# Mutating a minibinder against a DUF6291 protein

The target is a DUF6291 domain-containing protein from Bacteroidales.

Target sequence: MNGCPASTAVNSSGILSGRRPTMKRNSFIFYRSFRGAMEGLAPVDYRLFMDAVVMYGLDRIAPDLPPDLSRIFYDYCYPQLEADWVKWERKQARKGGTR

Starting binder: PPLFPGLDLQLVVKSPNVNVYKGNDGFLYLAVEDLEVGGKKLPKKEQKKIVKKLKKLAKEYLKELPPSQRNVIIIVDDDFDDYDDLDFDFDEDQ

A model of the two together, with the target as the first chain:
């Protein structure tokens, strides 16, 4: 049973000692269309939505949003954020080589 | 006008094409705007100058933050020719 090192070694914090390549970015792009998707939201929903976009943009962590906001996020923000994540991963693989 | 009514962003630098805000979440928000002159998008060379300015401003203000808060949200309120120019990491290596 203890032959599964991925389940025992990595889950502690998502942050490995002394390294930052664990799917965390220092920046991401908030596109014009994301702001367009937020039009009409109540002020409290702006904060929830922005926190969700930042959480995914920087940490690639699926946000915990109410259903209405989750639908908007996955329709209007997620495709671009994920595309940028994939592009960023390819860049990191070129820079750092293989593990 | 405020970038987001429900997010408390404090303007700390006002400059052509790039404004720097500090959010109550502790992060930096860099807004890139005014990428058109006379209805025409700025030349790619000028857009690269804006990227250099954005990087300089980000580095300047990130030094004042704890390492856990050294993140930048780049808000683009206009079309940009090559978004790859905006996809940069602020690594700890100088």
């Amino acid at each position: 049973m203890n032959g599964c090192p991925a389940s025992t070694a990595v889950n502690s914090s998502g942050i490995l000692s002394g390294r930052r390549p664990t799917m965390k970015r220092n920046s991401f792009i908030f596109y014009r269309s994301f702001r367009g998707a937020m039009e009409g939201l109540a002020p409290v929903d702006y904060r929830l939505f922005m926190d969700a976009v930042v959480m995914y943009g920087l940490d690639r962590i699926a946000p915990d949003l109410p259903p209405d906001l989750s639908r908007i996020f996955y329709d209007y923000c997620y495709p671009q954020l994920e595309a940028d994540w994939v592009k960023w991963e390819r860049k990191q693989a070129r820079k750092g080589g293989t593990r | 006008p405020p970038l987001f009514p429900g997010l408390d962003l404090q303007l700390v630098v006002k400059s052509p094409n790039v404004n720097v805000y500090k959010g109550n979440d502790g992060f930096l928000y860099l807004a890139v705007e005014d990428l058109e002159v006379g209805g025409k998008k700025l030349p790619k060379k000028e857009q690269k100058k804006i990227v250099k300015k954005l990087k300089k401003l980000a580095k300047e203000y990130l030094k004042e933050l704890p390492p856990s808060q050294r993140n930048v949200i780049i808000i683009v309120d206009d079309d940009f020719d090559d978004y790859d120019d905006l996809d940069f990491d602020f690594d700890e290596d100088q």

All structures and binding changes described here are computational predictions, not experimental observations.

## I to S at position 73

Problem: What does this mutation do in the binder's fifth strand?

Solution: Predicted affinity is lower. I73 lies against target F28 and V54, whereas serine reaches only F28. A small polar group probably covers this hydrophobic patch poorly.

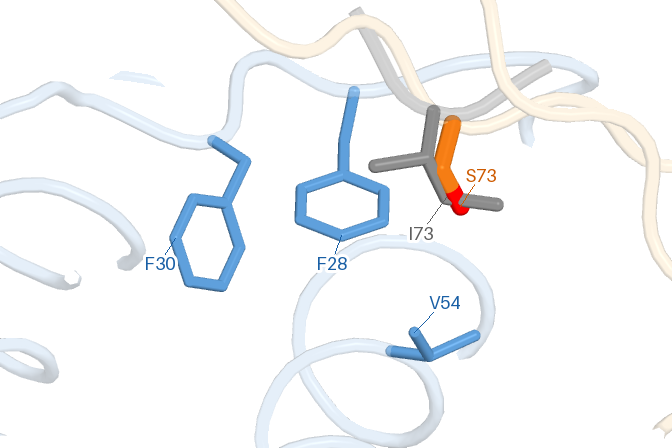
I to S at position 73 near target F28, F30 and V54, with the old side chain gray, the new one orange and target residues blue. Dashes in these pictures mark polar contacts in a single prediction; some don't hold up in repeat predictions, and the text doesn't count them.

## F to W at position 4, N to A at position 71

Problem: How do these two strand mutations fare?

Solution: Predicted affinity is about unchanged. W4 keeps target Y46 and M50 but trades F30 and R35 for M38. A71 keeps target L58 and loses N26. The gains and losses may cancel.

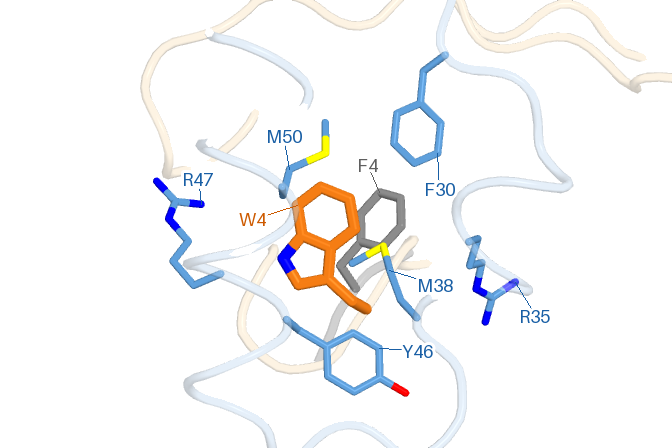
F to W at position 4, with target F30, R35, M38, Y46 and M50.

## D to R at position 89

Problem: What follows from reversing this loop charge?

Solution: The mutation is expected to reduce affinity. Both residues hydrogen-bond to target Q92, but arginine brings a positive charge near target K95, suggesting repulsion.

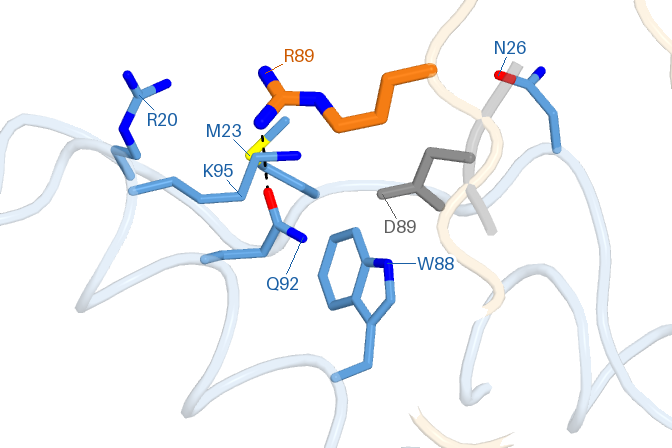
D to R at position 89, with target W88, Q92 and K95.

## F to M at position 4, P to V at position 5

Problem: How does the binder's N-terminal segment respond?

Solution: The result is a predicted loss. M4 retains target F30, Y46 and M50 but not R35. V5 still touches target Y46 and adds a backbone hydrogen bond to it. Losing proline's rigidity could matter, though neither mutation is isolated.

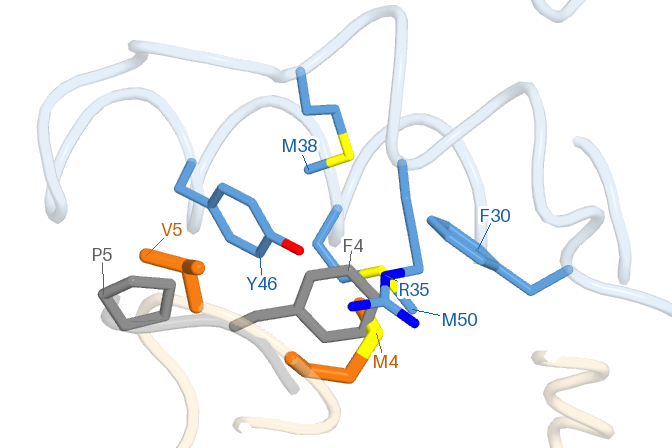
F to M at position 4 and P to V at position 5, with target F30, R35, Y46 and M50.

## Y to S at position 29, L to A at position 86

Problem: What happens when a strand residue and a loop residue both shrink?

Solution: Predicted affinity is much lower. Binder Y29 rests on target M50, while serine makes no lasting contact. A86 still touches target I29. Lost packing on M50 is a plausible cause, but two salt bridges also disappear as another forms.

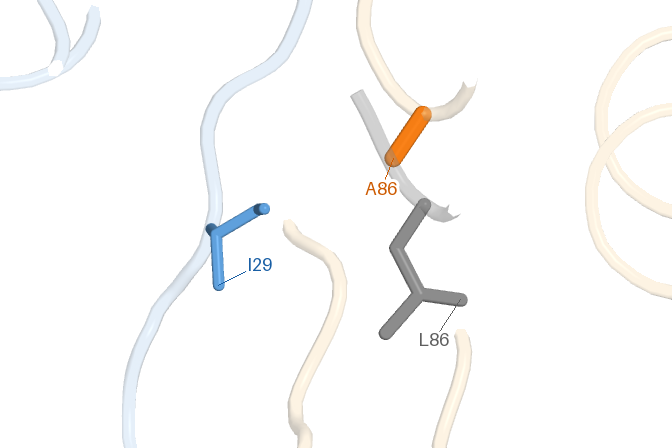
L to A at position 86, beside target I29.

## L to A at position 86, F to Y at position 88

Problem: How does this pair in the C-terminal loop compare?

Solution: The variant is inferior by the score, and the binder shifts. A86 leaves target I29, and Y88 settles there, giving up the backbone hydrogen bond F88 makes to target S27. The rearrangement makes blame hard to assign.

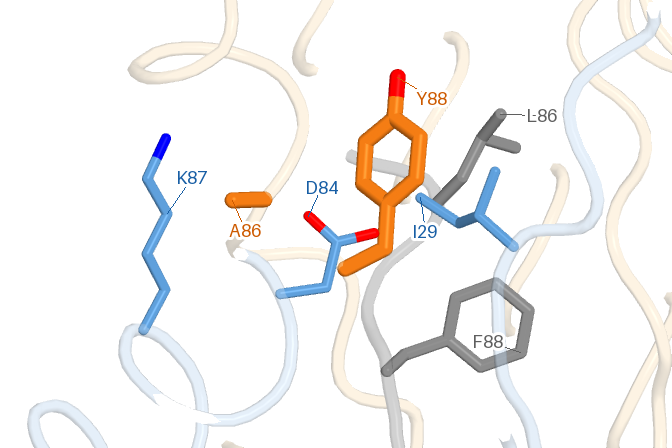
F to Y at position 88 and L to A at position 86, with target I29, D84 and K87.

## V to A at position 76

Problem: What does a smaller side chain do on the fifth strand?

Solution: The mutation is expected to enhance affinity, and it enters the working design. Alanine preserves valine's backbone hydrogen bonds with target F30 and R32. The binder shifts, bringing I74 onto target I29 and I75 onto target R32, although I73 leaves target V54. Less bulk may let the paired strands settle better.

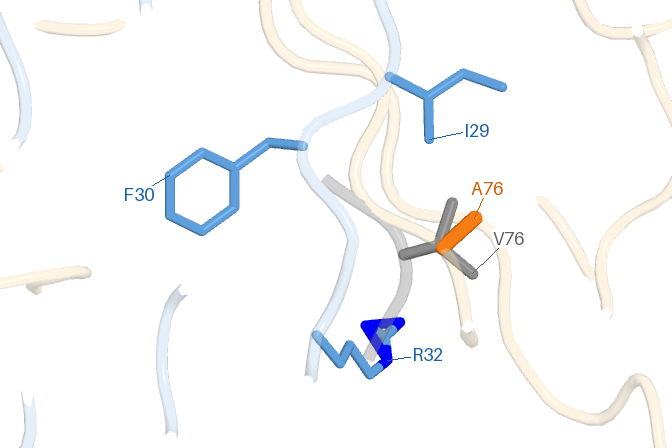
V to A at position 76, with target I29, F30 and R32.

## R to W at position 70, D to F at position 78

Problem: What comes of aromatics on either side of that strand?

Solution: They bring a large predicted loss. Position 70 only grazes target N26 either way. D78 hydrogen-bonds to target S33 and its backbone, whereas F78 merely brushes target Y31. Losing these polar links probably contributes.

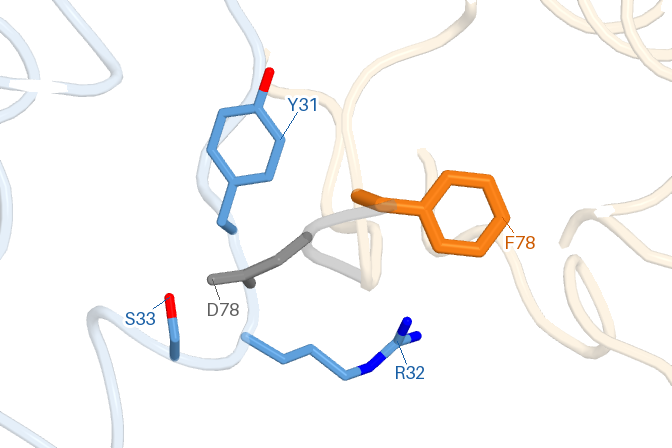
D to F at position 78, with target Y31, R32 and S33.

## I to L at position 73, F to Y at position 88

Problem: How do two conservative mutations fare?

Solution: The predicted effect is negative. L73 keeps the contact with target F28. Y88 extends its packing from target S27 to R25, F28, I29 and W88. Elsewhere, binder G6, D78 and D87 lose hydrogen bonds, which may outweigh that broader contact.

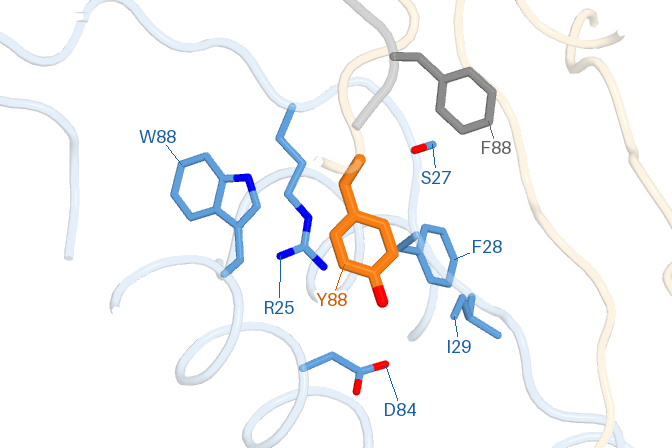
F to Y at position 88, with the old binder overlaid on the new pose near target R25, S27, I29 and W88.

## K to R at position 56, D to G at position 82

Problem: What does this pair of helix and loop mutations do?

Solution: Predicted affinity is higher, and both join the working design. Position 56 has no stable target contact before or after, and G82 loses a faint one with target I29. Nearby, binder L86 and D87 gain backbone hydrogen bonds to target K91 and W88, respectively. Glycine may help the loop bend, but its contribution is not isolated.

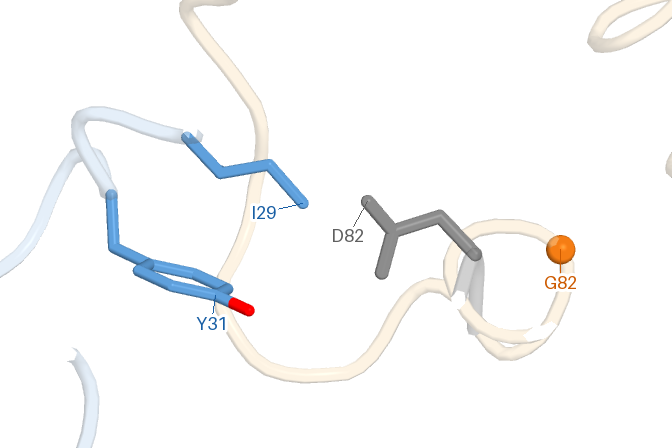
D to G at position 82, near target I29 and Y31.

## P to V at position 5, L to I at position 86

Problem: What is the effect of two beta-branched loop residues?

Solution: The pair is expected to reduce affinity. V5 adds target P43 to its Y46 contact. I86 keeps the backbone hydrogen bond to target K91 but loses I29, while binder F4 leaves target M38. Poorer hydrophobic fit may be responsible.

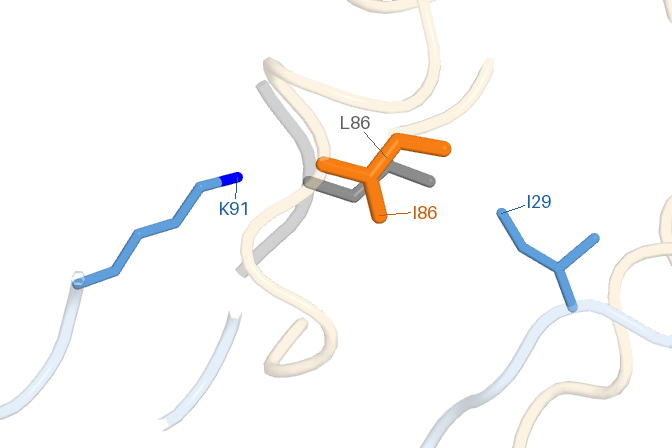
L to I at position 86, with target I29 and K91.

## I to Q at position 75, L to D at position 86

Problem: What happens when two hydrophobic residues become polar?

Solution: Predicted affinity is far lower. I75 lies along target R32, whereas glutamine only skims F30. D86 touches target K91 but loses the backbone hydrogen bond to it and the I29 contact. Both sites may prefer nonpolar side chains.

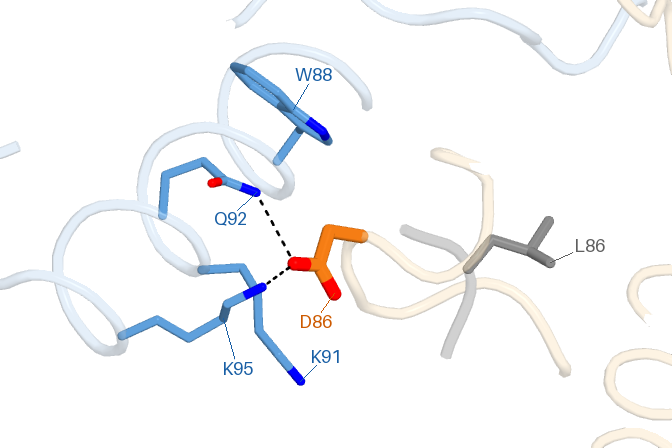
L to D at position 86, with the old binder overlaid on the new pose near target W88, K91, Q92 and K95.

## V to L at position 32, D to Q at position 91

Problem: How do a longer strand residue and a neutralized tail residue fare?

Solution: This is a predicted gain, and the working design takes both. Binder L32 keeps its backbone hydrogen bond to target R32, while Q91 loses a hydrogen bond to target N26. The benefit may be indirect: binder E33 gains a salt bridge with target R32, L3 reaches target R35, and G6 regains a backbone hydrogen bond to target R47.

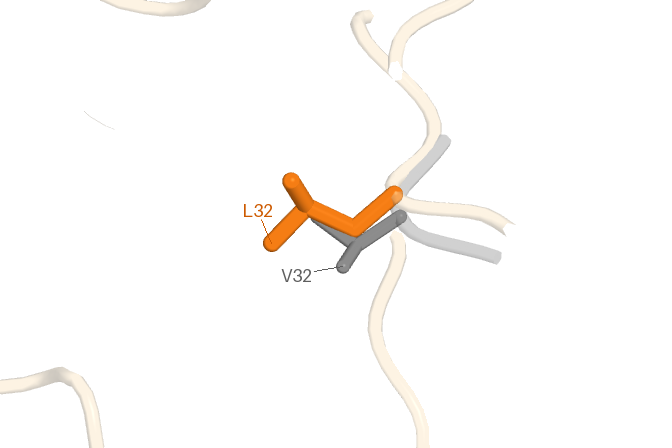
V to L at position 32, with no target residue close enough to draw.

## L to V at position 3, F to L at position 4

Problem: What does trimming the first strand do?

Solution: The predicted effect is roughly neutral, so the working design stays. L4 leaves target M38, Y46, R47 and M50 for F30 and R35, which V3 largely vacates. Binder P5 picks up target M38. The segment apparently compensates by repacking.

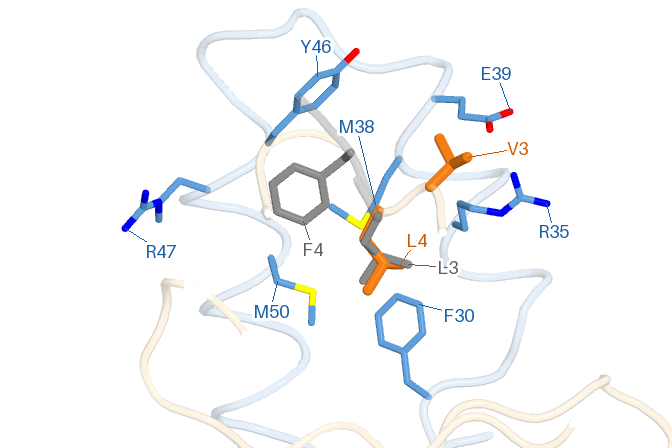
L to V at position 3 and F to L at position 4, with target F30, R35, M38, Y46 and M50.

## A to L at position 31, Y to F at position 83

Problem: What follows from enlarging a strand residue and removing a loop hydroxyl?

Solution: The variant is inferior by the score. Position 31 stays marginal to target R32. Y83 touches target I29, D84 and K87 and hydrogen-bonds to the backbone of target D84 and W88. Phenylalanine keeps only I29, suggesting that the hydroxyl anchors the loop.

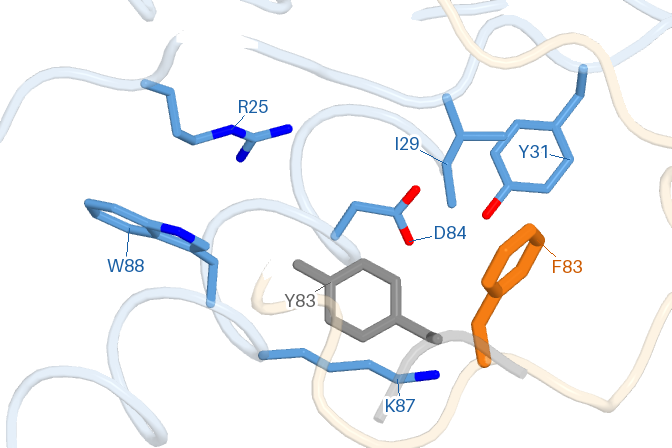
Y to F at position 83, with target I29, D84, K87 and W88.

## L to Y at position 32, D to R at position 77

Problem: How are these two larger side chains received?

Solution: The predicted effect is strongly negative. Binder Y32 loses the backbone hydrogen bond to target R32, and R77 cannot replace aspartate's salt bridge with it. The bridge from binder E33 also goes. This arginine on the target seems to need acidic partners.

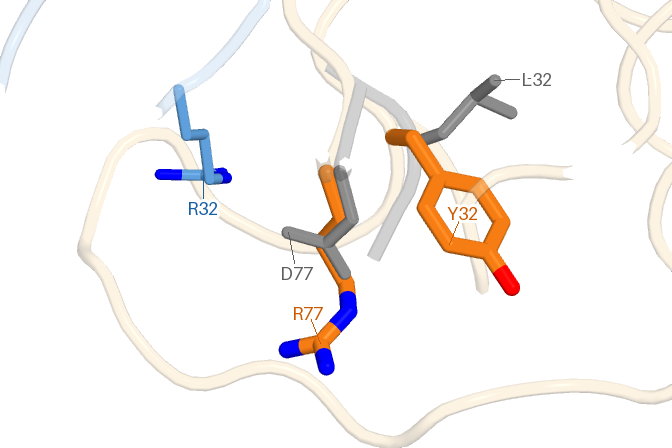
D to R at position 77 and L to Y at position 32, beside target R32.

## A to V at position 76, Y to F at position 83

Problem: What if valine returns alongside the phenylalanine?

Solution: The pair is expected to reduce affinity greatly. V76 keeps the strand pairing and adds target Y31, while F83 again retains only target I29. Since alanine alone gave a predicted gain at 76, both mutations may contribute.

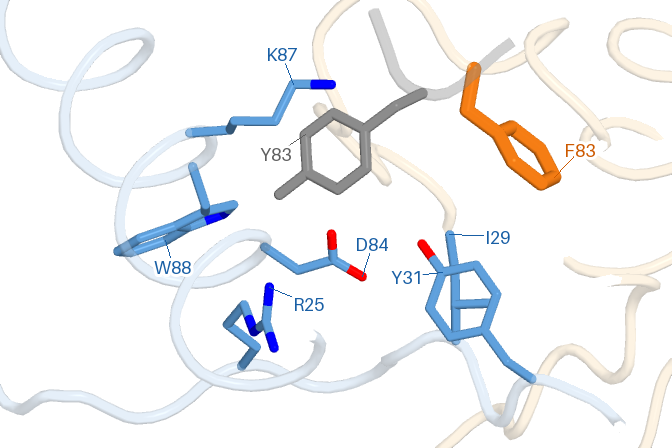
Y to F at position 83, near target I29, Y31, D84 and W88.

## D to Y at position 77

Problem: What does an aromatic do at this loop position?

Solution: It causes a large predicted loss. Tyrosine lies against target R32 in place of the salt bridge, and binder L32 loses its backbone hydrogen bond there. This single mutation suggests that packing cannot substitute for the negative charge.

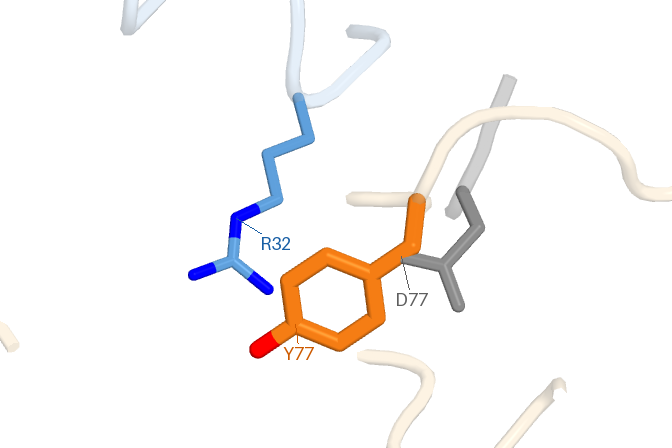
D to Y at position 77, beside target R32.

## What this target wants from a binder

The best design carries V to A at position 76, K to R at position 56, D to G at position 82, V to L at position 32 and D to Q at position 91. Its predicted affinity is much higher than the starting binder's, and its interface is modelled with confidence.

Final binder: PPLFPGLDLQLVVKSPNVNVYKGNDGFLYLALEDLEVGGKKLPKKEQKKIVKKLKRLAKEYLKELPPSQRNVIIIADDDFDGYDDLDFDFQEDQ

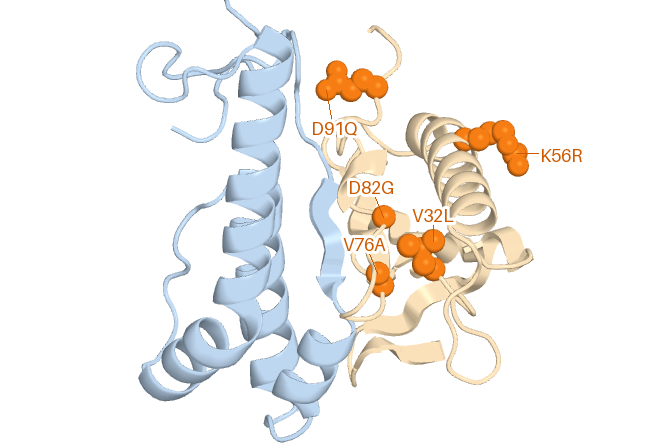
The final complex, with the target pale blue, the binder pale orange and the mutated side chains as orange spheres.

The predictions favor a binder strand at 72–76 paired through its backbone with target N26–R32, carrying isoleucines at 73 and 75 and a small alanine at 76. They favor acids at binder 33 and 77 for target R32, and a hydrogen-bonding D78 for target S33.

Hydrophobic binder residues 3–5, F27 and Y29 cover a patch including target F30, Y46, M50 and V54, with some freedom of shape at 3 and 4. In the C-terminal loop, the predictions favor Y83 with its hydroxyl, L86 and F88, although the evidence comes from paired mutations.

They most clearly disfavor serine at 73, tyrosine at 77 and arginine at 89. Removing P5, shrinking Y29 or making I75 polar also accompanies predicted losses. Extra contacts alone do not ensure a predicted gain, especially when they displace hydrogen bonds or salt bridges.